The target is a class I SAM-dependent methyltransferase from Streptomyces, or possibly one domain of it.

Target sequence: MGAAPVVMERIPADSWDQHPGHVARYRYAAEHVRDGDRVNDIACGTGYGAVLLPGCHYVGYDRPGIPDASFPGDFRPADLDDPAWVPKPADVTVCFETLEHVKDPTRLARVIAATTRRAIVVSVPVVPTRHENPHHLHDFTETDIPPLFPGFQVVDQWAQPAEVSHVWLLERRPGHA

Starting binder sequence: MKLSEEDQKKLNFLIFLAESVKEILRLFKKKRKKKYLKFFLKKFRKFLKKKIKNFKSNREFVEKIFEERLEEIEEIVKE

Computed backbone of the complex, before any changes:
């Protein structure tokens, strides 16, 4: 398995002081998790999110060797550029700072929408103008992300100005599965 | 007590995580049944014990720091 791009946005366990905005995203997601939810963390990095989402059954997906098994989550291998990859169904999916790095963000978003029962918490960097950046395959604006998730609607969103990122809470539309 | 630079970074990160857990529990414990929070606390304590073993020295000092944090977190869950 070849190395997927590993960007500085994923927090190593001993580098937290450089990325406080990442914890803020999980704190926000924790507000929308219910007791006993199955929660998928797509591109989970080391898996530190497992301790920030109390009360759920946490499953973290990343490349082999990336998650730190000492974190109390169920970690599974994933190649997010593999068209055949599909996660286990979950009540909530979090997908932070990931879509800008995959070859086909539309396909990944559709897979997430198809496997998430209730809610998606998603974030990407949002640039004011498009840039030539070798770390990002896609430049997104604030309007580009919600349409990628069929069957879901935006119920909340907020900006992270220091991180130049945007966070959405998407919920499945009633009656339109 | 003086830790290596590497161990100081590990300590700072774990303290930050423990404080973040405490904040999350204070904000959301009313929405959670105690059995799920107690199960989470058991897993979190186990996680911290594993991480403390990764310190090169001064493990008793580090352990005392986190026992204090765990007591605070357990009190939040009780209330």
């Amino acid at each position: 398995m070849g190395a997927a791009p590993v960007v500085m946005e994923r927090i190593p366990a001993d580098s937290w002081d450089q990325h406080p905005g990442h914890v803020a995203r999980y704190r926000y997601a924790a507000e929308h998790v219910r007791d006993g939810d199955r929660v998928n963390d797509i591109a989970c990095g080391t898996g530190y999110g497992a301790v920030l989402l109390p009360g759920c059954h946490y499953v973290g997906y990343d490349r082999p060797g990336i998650p730190d098994a000492s974190f109390p989550g169920d970690f599974r291998p994933a190649d997010l550029d593999d068209p055949a990859w599909v996660p286990k169904p979950a009540d909530v999916t979090v997908c932070f700072e990931t879509l800008e790095h995959v070859k086909d963000p539309t396909r990944l978003a559709r897979v997430i929408a198809a496997t998430t029962r209730r809610a998606i918490v998603v974030s990407v960097p949002v640039v004011p103008t498009r840039h030539e950046n070798p770390h990002h395959l896609h430049d997104f604006t604030e309007t580009d992300i919600p349409p990628l998730f069929p069957g879901f609607q935006v119920v909340d969103q907020w900006a992270q100005p220091a991180e130049v990122s945007h966070v959405w809470l998407l919920e499945r539309r009633p009656g339109h599965a | 007590m003086k830790l290596s630079e590497e161990d100081q970074k590990k300590l700072n990160f774990l303290i930050f995580l423990a404080e973040s857990v405490k904040e999350i529990l204070r904000l959301f414990k009313k929405k959670r049944k105690k059995k799920y929070l107690k199960f989470f606390l058991k897993k979190f304590r186990k996680f911290l014990k594993k991480k403390i073993k990764n310190f090169k020295s001064n493990r008793e000092f580090v352990e005392k720091i986190f026992e204090e944090r765990l007591e605070e977190i357990e009190e939040i869950v009780k209330e």

All structures and binding effects described here are inferred by computation rather than observed.

The first trial makes M1S at the binder's N-terminus, A18L in helix 1 and F61Y in helix 3, replacing residues with no lasting target contact. This variant is predicted to gain affinity and becomes the incumbent. The new residues form no lasting contacts either, so the interface does not explain the gain.

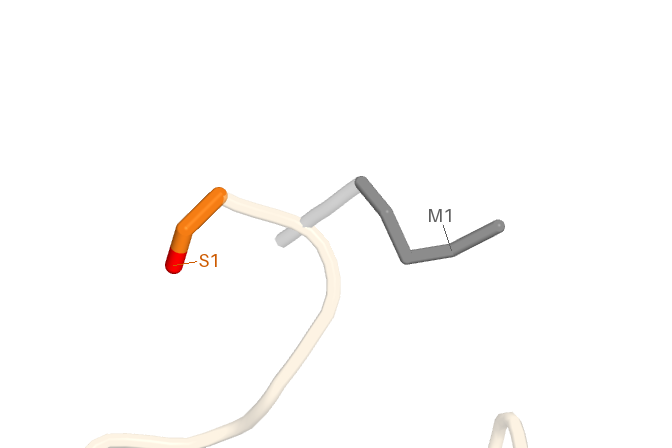
M1S, with the old binder laid onto the new pose, the old side chain gray and the new one orange; target residues, otherwise blue, are too distant to appear. The close-ups each come from a single predicted structure, whose polar contacts are dashed; the text counts only contacts that most of the models share.

The second trial combines K9L and I24T in helix 1 with R32F in the following loop. K9 grazes target D14, I24 rests on target R27, A30, L52 and P54, and R32 hydrogen-bonds to the target's backbone and pairs with its D35. With these changes in place, predicted binding falls sharply. The pose shifts, T24 reaches only target P54, and F32 trades polar bonds for packing. Either loss could be responsible.

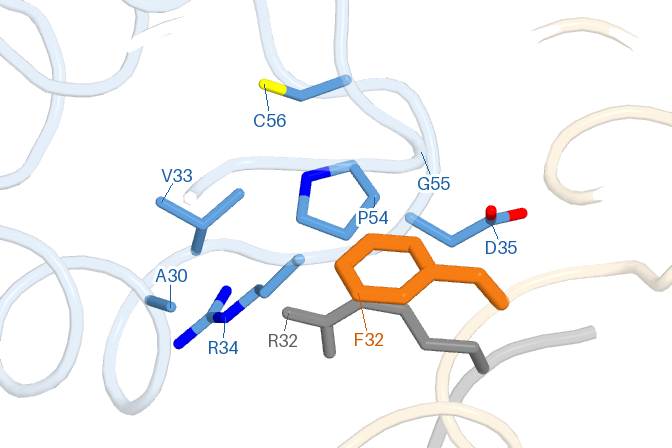
R32F among target A30, V33, D35 and P54.

The third trial makes N12D and V21A in helix 1 and K33E in the loop. N12 has no stable partner, V21 lies against target V51, and K33 forms a backbone hydrogen bond with target D35. All told, the variant is predicted to bind more weakly. A21 only skims target V51 and L52, while E33 keeps the hydrogen bond but brings negative charge near D35. Thinner packing and repulsion are both plausible causes.

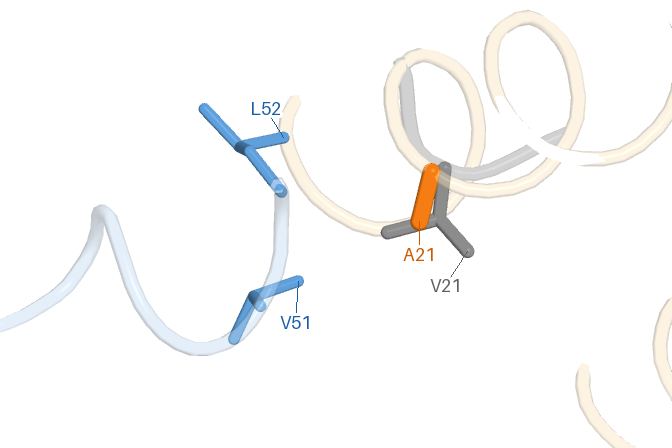
V21A beside target V51 and L52.

The fourth trial introduces F16L in helix 1, F28K in the loop and F40Y in helix 2. These phenylalanines touch, respectively, target P20 and V23, A30 and E31, and V51 and P54. The variant gains predicted affinity, and all three changes pass into the incumbent. L16 retains target V23, K28 has no stable contact, and Y40 keeps its packing while hydrogen-bonding to the backbone of target V51. The added hydroxyl may help, although its effect is not isolated and contacts also rearrange elsewhere.

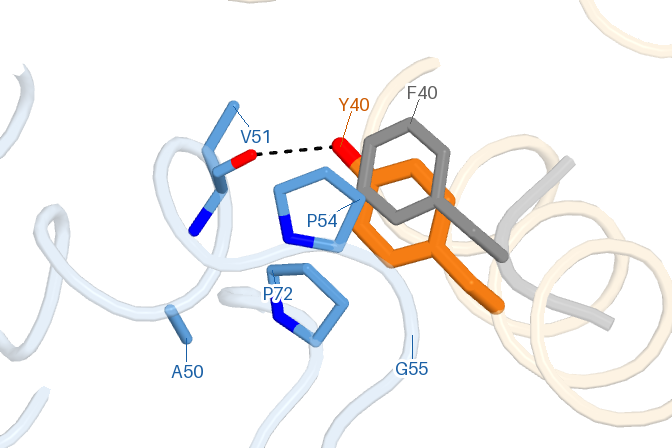
F40Y with target A50, V51, P54 and P72.

The fifth trial makes K9H and S20L in helix 1 and K43H in helix 2. K9 touches target D17, S20 touches target R27, and K43 lies on target P72 while pairing with D74. With these substitutions, modelled binding falls. In a shifted pose, H9 and H43 scarcely reach the target, and L20 meets target V23 and L52. The lost salt bridge may matter, as may binder F13 leaving target W16.

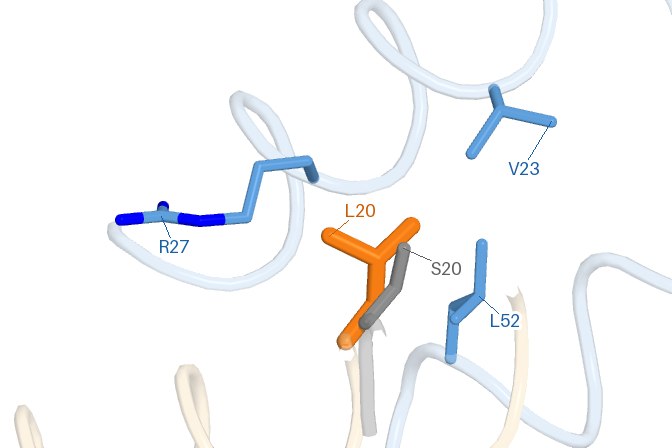
S20L near target V23, R27 and L52.

The sixth trial joins E23F and I24V in helix 1 to K51P in helix 2. E23 forms a salt bridge with target R27, I24 sits among target R27, A30, L52 and P54, and K51 engages target D68, S70 and F71. Overall, the variant is expected to bind far more weakly. It adopts a different pose, with F23 against R27 but unable to pair with it, and V24 and P51 disengaged. Both salt bridges are gone, and proline may also distort helix 2.

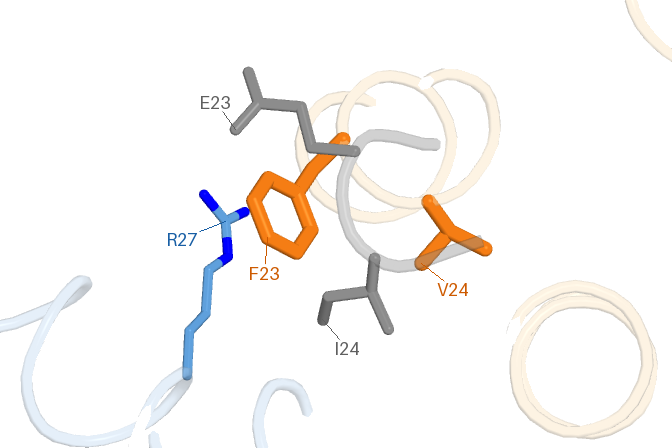
I24V and E23F near target R27, with the old binder laid onto the new pose.

The seventh trial alters helix 2 with Y36K, F44L and K50I. Y36 covers target D35, G36, G55 and H57, F44 grazes target V51 and P72, and K50 touches target S70. The variant roughly keeps its predicted affinity, and the incumbent stands. K36 still reaches both target glycines, L44 settles on V51 and I50 retains S70, suggesting some tolerance at these binder positions.

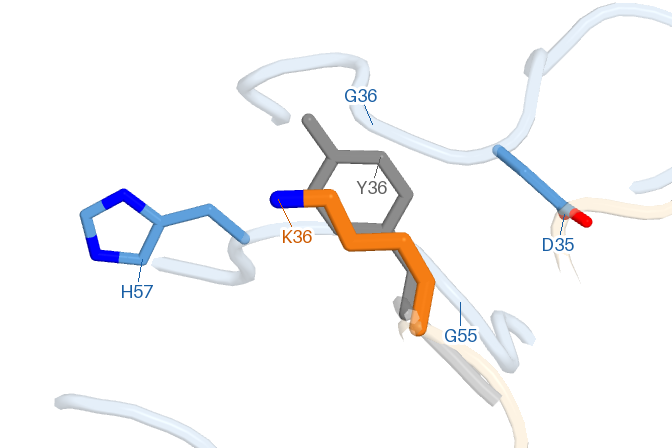
Y36K beside target D35, G36, G55 and H57.

The eighth trial makes K9R in helix 1, K30E in the loop and F47L in helix 2. K9 touches target D17, K30 hydrogen-bonds to the backbone of target A30 and V33, and F47 spans target V51, S70, F71 and P72. With these changes in place, computed binding falls. R9 and E30 disengage, and L47 keeps only target S70 and F71. Glutamate cannot donate lysine's hydrogen bonds and leucine covers less surface than a ring, so both may contribute.

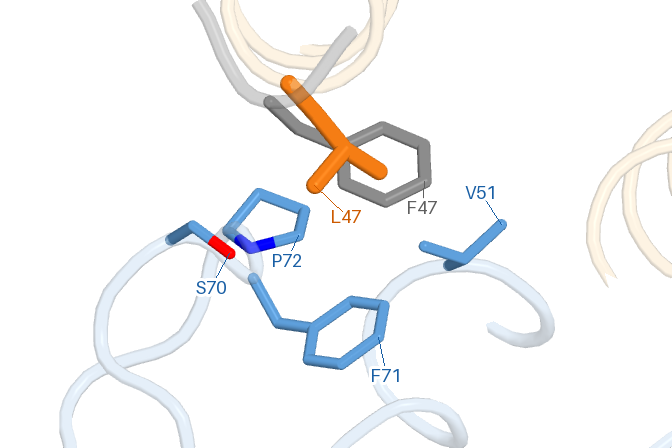
F47L against target V51, S70, F71 and P72.

The ninth trial combines K31R and K33N in the loop with F44V in helix 2. K31 grazes target D35, K33 bonds to it through the backbone, and F44 lightly touches target V51 and P72. All told, the variant is predicted to bind about as strongly, and is not adopted. The new residues make much the same contacts, probably because a backbone bond does not require lysine and the other two positions are peripheral.

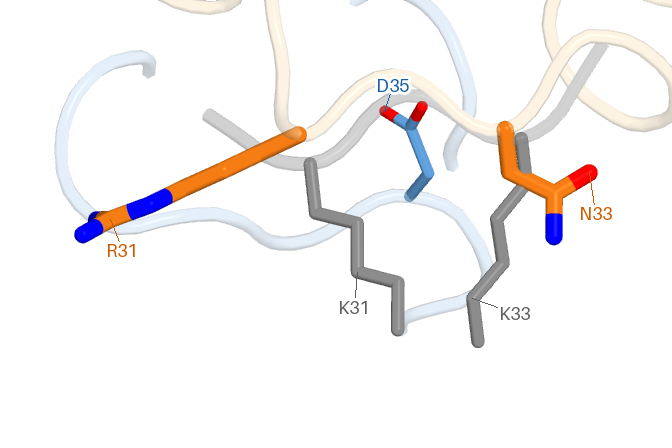
K33N and K31R near target D35.

The tenth trial makes R32L and K33R in the loop and Y36W in helix 2. All three original residues contact target D35, R32 through a salt bridge. The variant loses predicted affinity. L32 lies on target D35, P54 and G55, R33 preserves the backbone bond, and W36 touches only target H57. The missing charge pair is a likely cause, perhaps with the loss of glycine contacts that both tyrosine and lysine make at position 36.

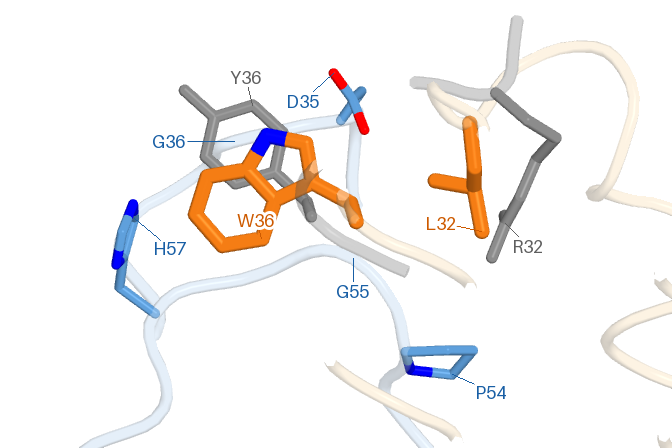
Y36W and R32L with target D35, G36, P54, G55 and H57.

The eleventh trial brings L16F and V21L to helix 1 and K51N to helix 2. L16 touches target V23, V21 meets target V51 and L52, and K51 engages target D68, S70 and F71. With these in place, predicted binding declines. F16 adds target P20, L21 exchanges target L52 for P54, and N51 keeps only the hydrogen bond to S70. Losing the D68 salt bridge may be costly, and leucine may fit position 21 less well.

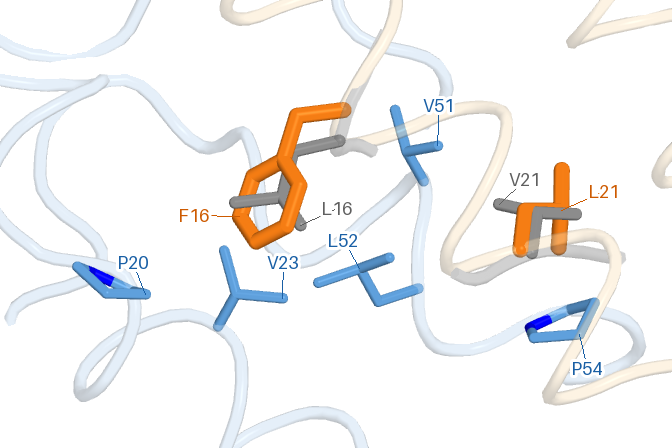
L16F and V21L beside target P20, V23, V51, L52 and P54.

The twelfth trial makes L25M in helix 1 and K43Q and F47I in helix 2. L25 touches target P54, K43 pairs with target D74, and F47 covers target V51 and S70 through P72. Altogether, the variant is modelled to bind much more weakly. The pose shifts, M25 and Q43 lose contact, and I47 retains only target P72. As in earlier trials, the ring at 47 and the charge at 43 appear useful, though binder E23 also loses its salt bridge.

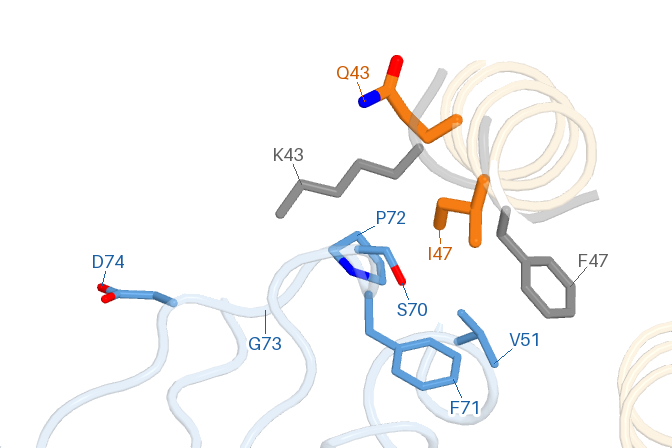
F47I and K43Q near target V51, F71, P72 and D74.

The thirteenth trial combines S20E and E23D in helix 1 with R32W in the loop. S20 touches target R27, E23 pairs with it, and R32 pairs with target D35. The variant suffers a large loss of predicted affinity. E20 forms a new salt bridge with R27, but D23 merely rests against that arginine, and W32 lies on target D35 and P54. The new pair apparently cannot make up for those removed.

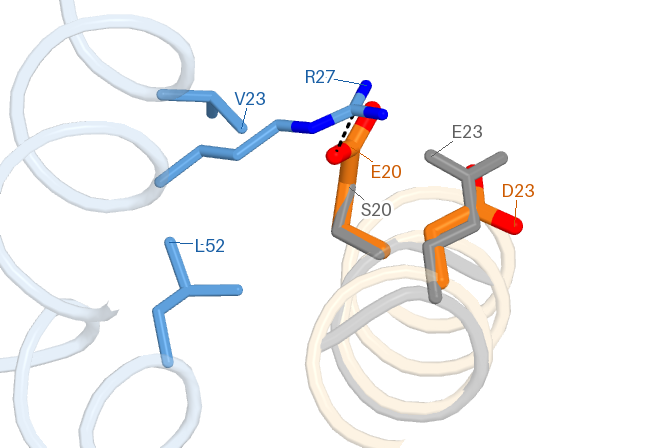
S20E and E23D with target V23, R27 and L52.

The fourteenth trial makes F13V and L17Q in helix 1 and K33R in the loop. F13 nestles against target W16, V23 and Y48, L17 against target Y48, V51 and L52, and K33 against target D35. With these changes, expected binding falls steeply. No reliable pose emerges, so new contacts cannot be assigned. Shrinking one hydrophobic residue and making another polar plausibly undermines helix 1's hold on this nonpolar patch.

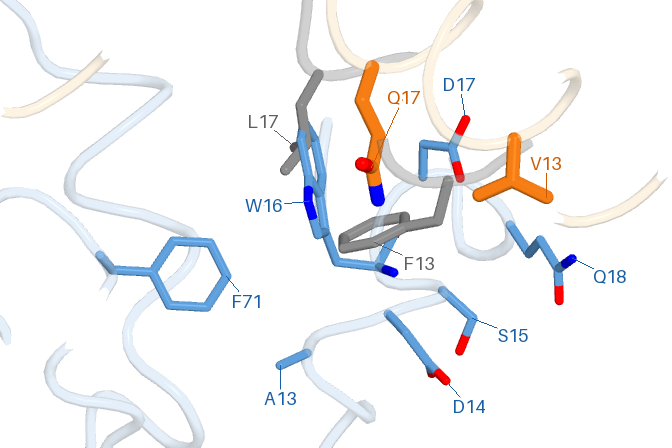
L17Q and F13V, with target residues including W16, D17 and F71.

The fifteenth trial alters helix 1 with K9E, F13I and E23K. K9 touches target D17, F13 meets target W16, V23 and Y48, and E23 pairs with target R27. All told, the variant is predicted to bind far more weakly. It cannot be placed with confidence, but in the incumbent's pose both charge reversals would face like charges, and the ring at 13 would again be missing. Any of these could contribute.

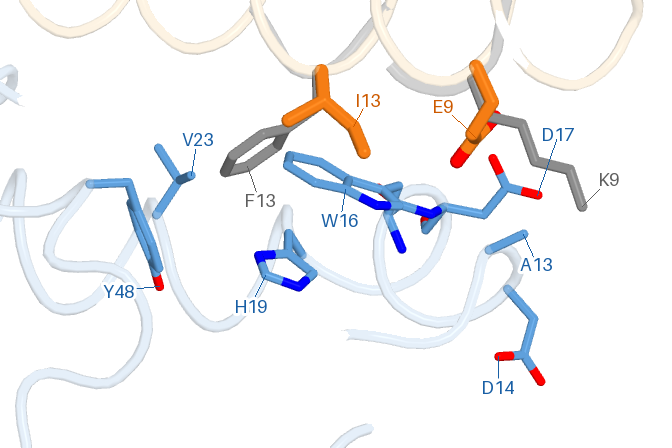
F13I and K9E near target W16, D17, V23 and Y48, with the variant laid onto the earlier design's pose.

The best design is that of the fourth trial, carrying M1S, F16L, A18L, F28K, F40Y and F61Y. Its interface is confidently modelled, and it is predicted to bind far better than the starting binder.

Final binder sequence: SKLSEEDQKKLNFLILLLESVKEILRLKKKKRKKKYLKFYLKKFRKFLKKKIKNFKSNREYVEKIFEERLEEIEEIVKE

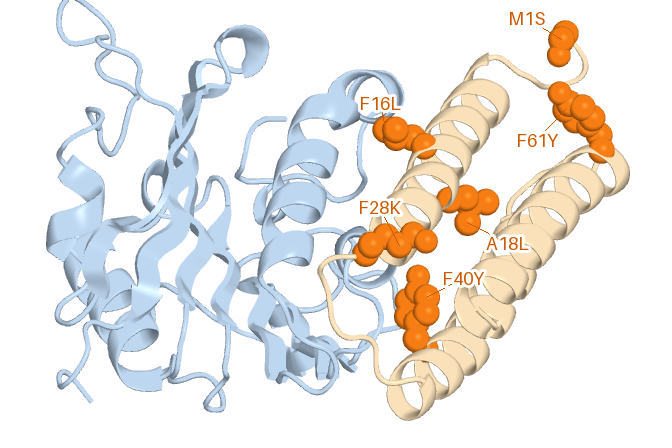
The final complex, with the target pale blue, the binder pale orange and side chains that differ from the start as orange spheres.

The predictions favor a hydrophobic centre bordered by complementary charges, although every trial changes several residues and individual preferences remain inferences. On binder helix 1, they favor aromatic F13 against target W16 and Y48, with aliphatic L17, V21 and I24 over target V51, L52 and P54. On helix 2, they favor the ring of F47 across target V51, F71 and P72, and possibly Y40 for its hydrogen bond. Around this centre, binder E23, R32, K43 and K51 pair with target R27, D35, D74 and D68, respectively, while binder K30 bonds to the target backbone. Binder positions 31, 44 and 50 appear more permissive, as does 33 when it is not acidic. The changes to avoid are smaller or polar residues in the hydrophobic centre, proline in helix 2, like charges facing one another, and nonpolar packing bought at the expense of a salt bridge.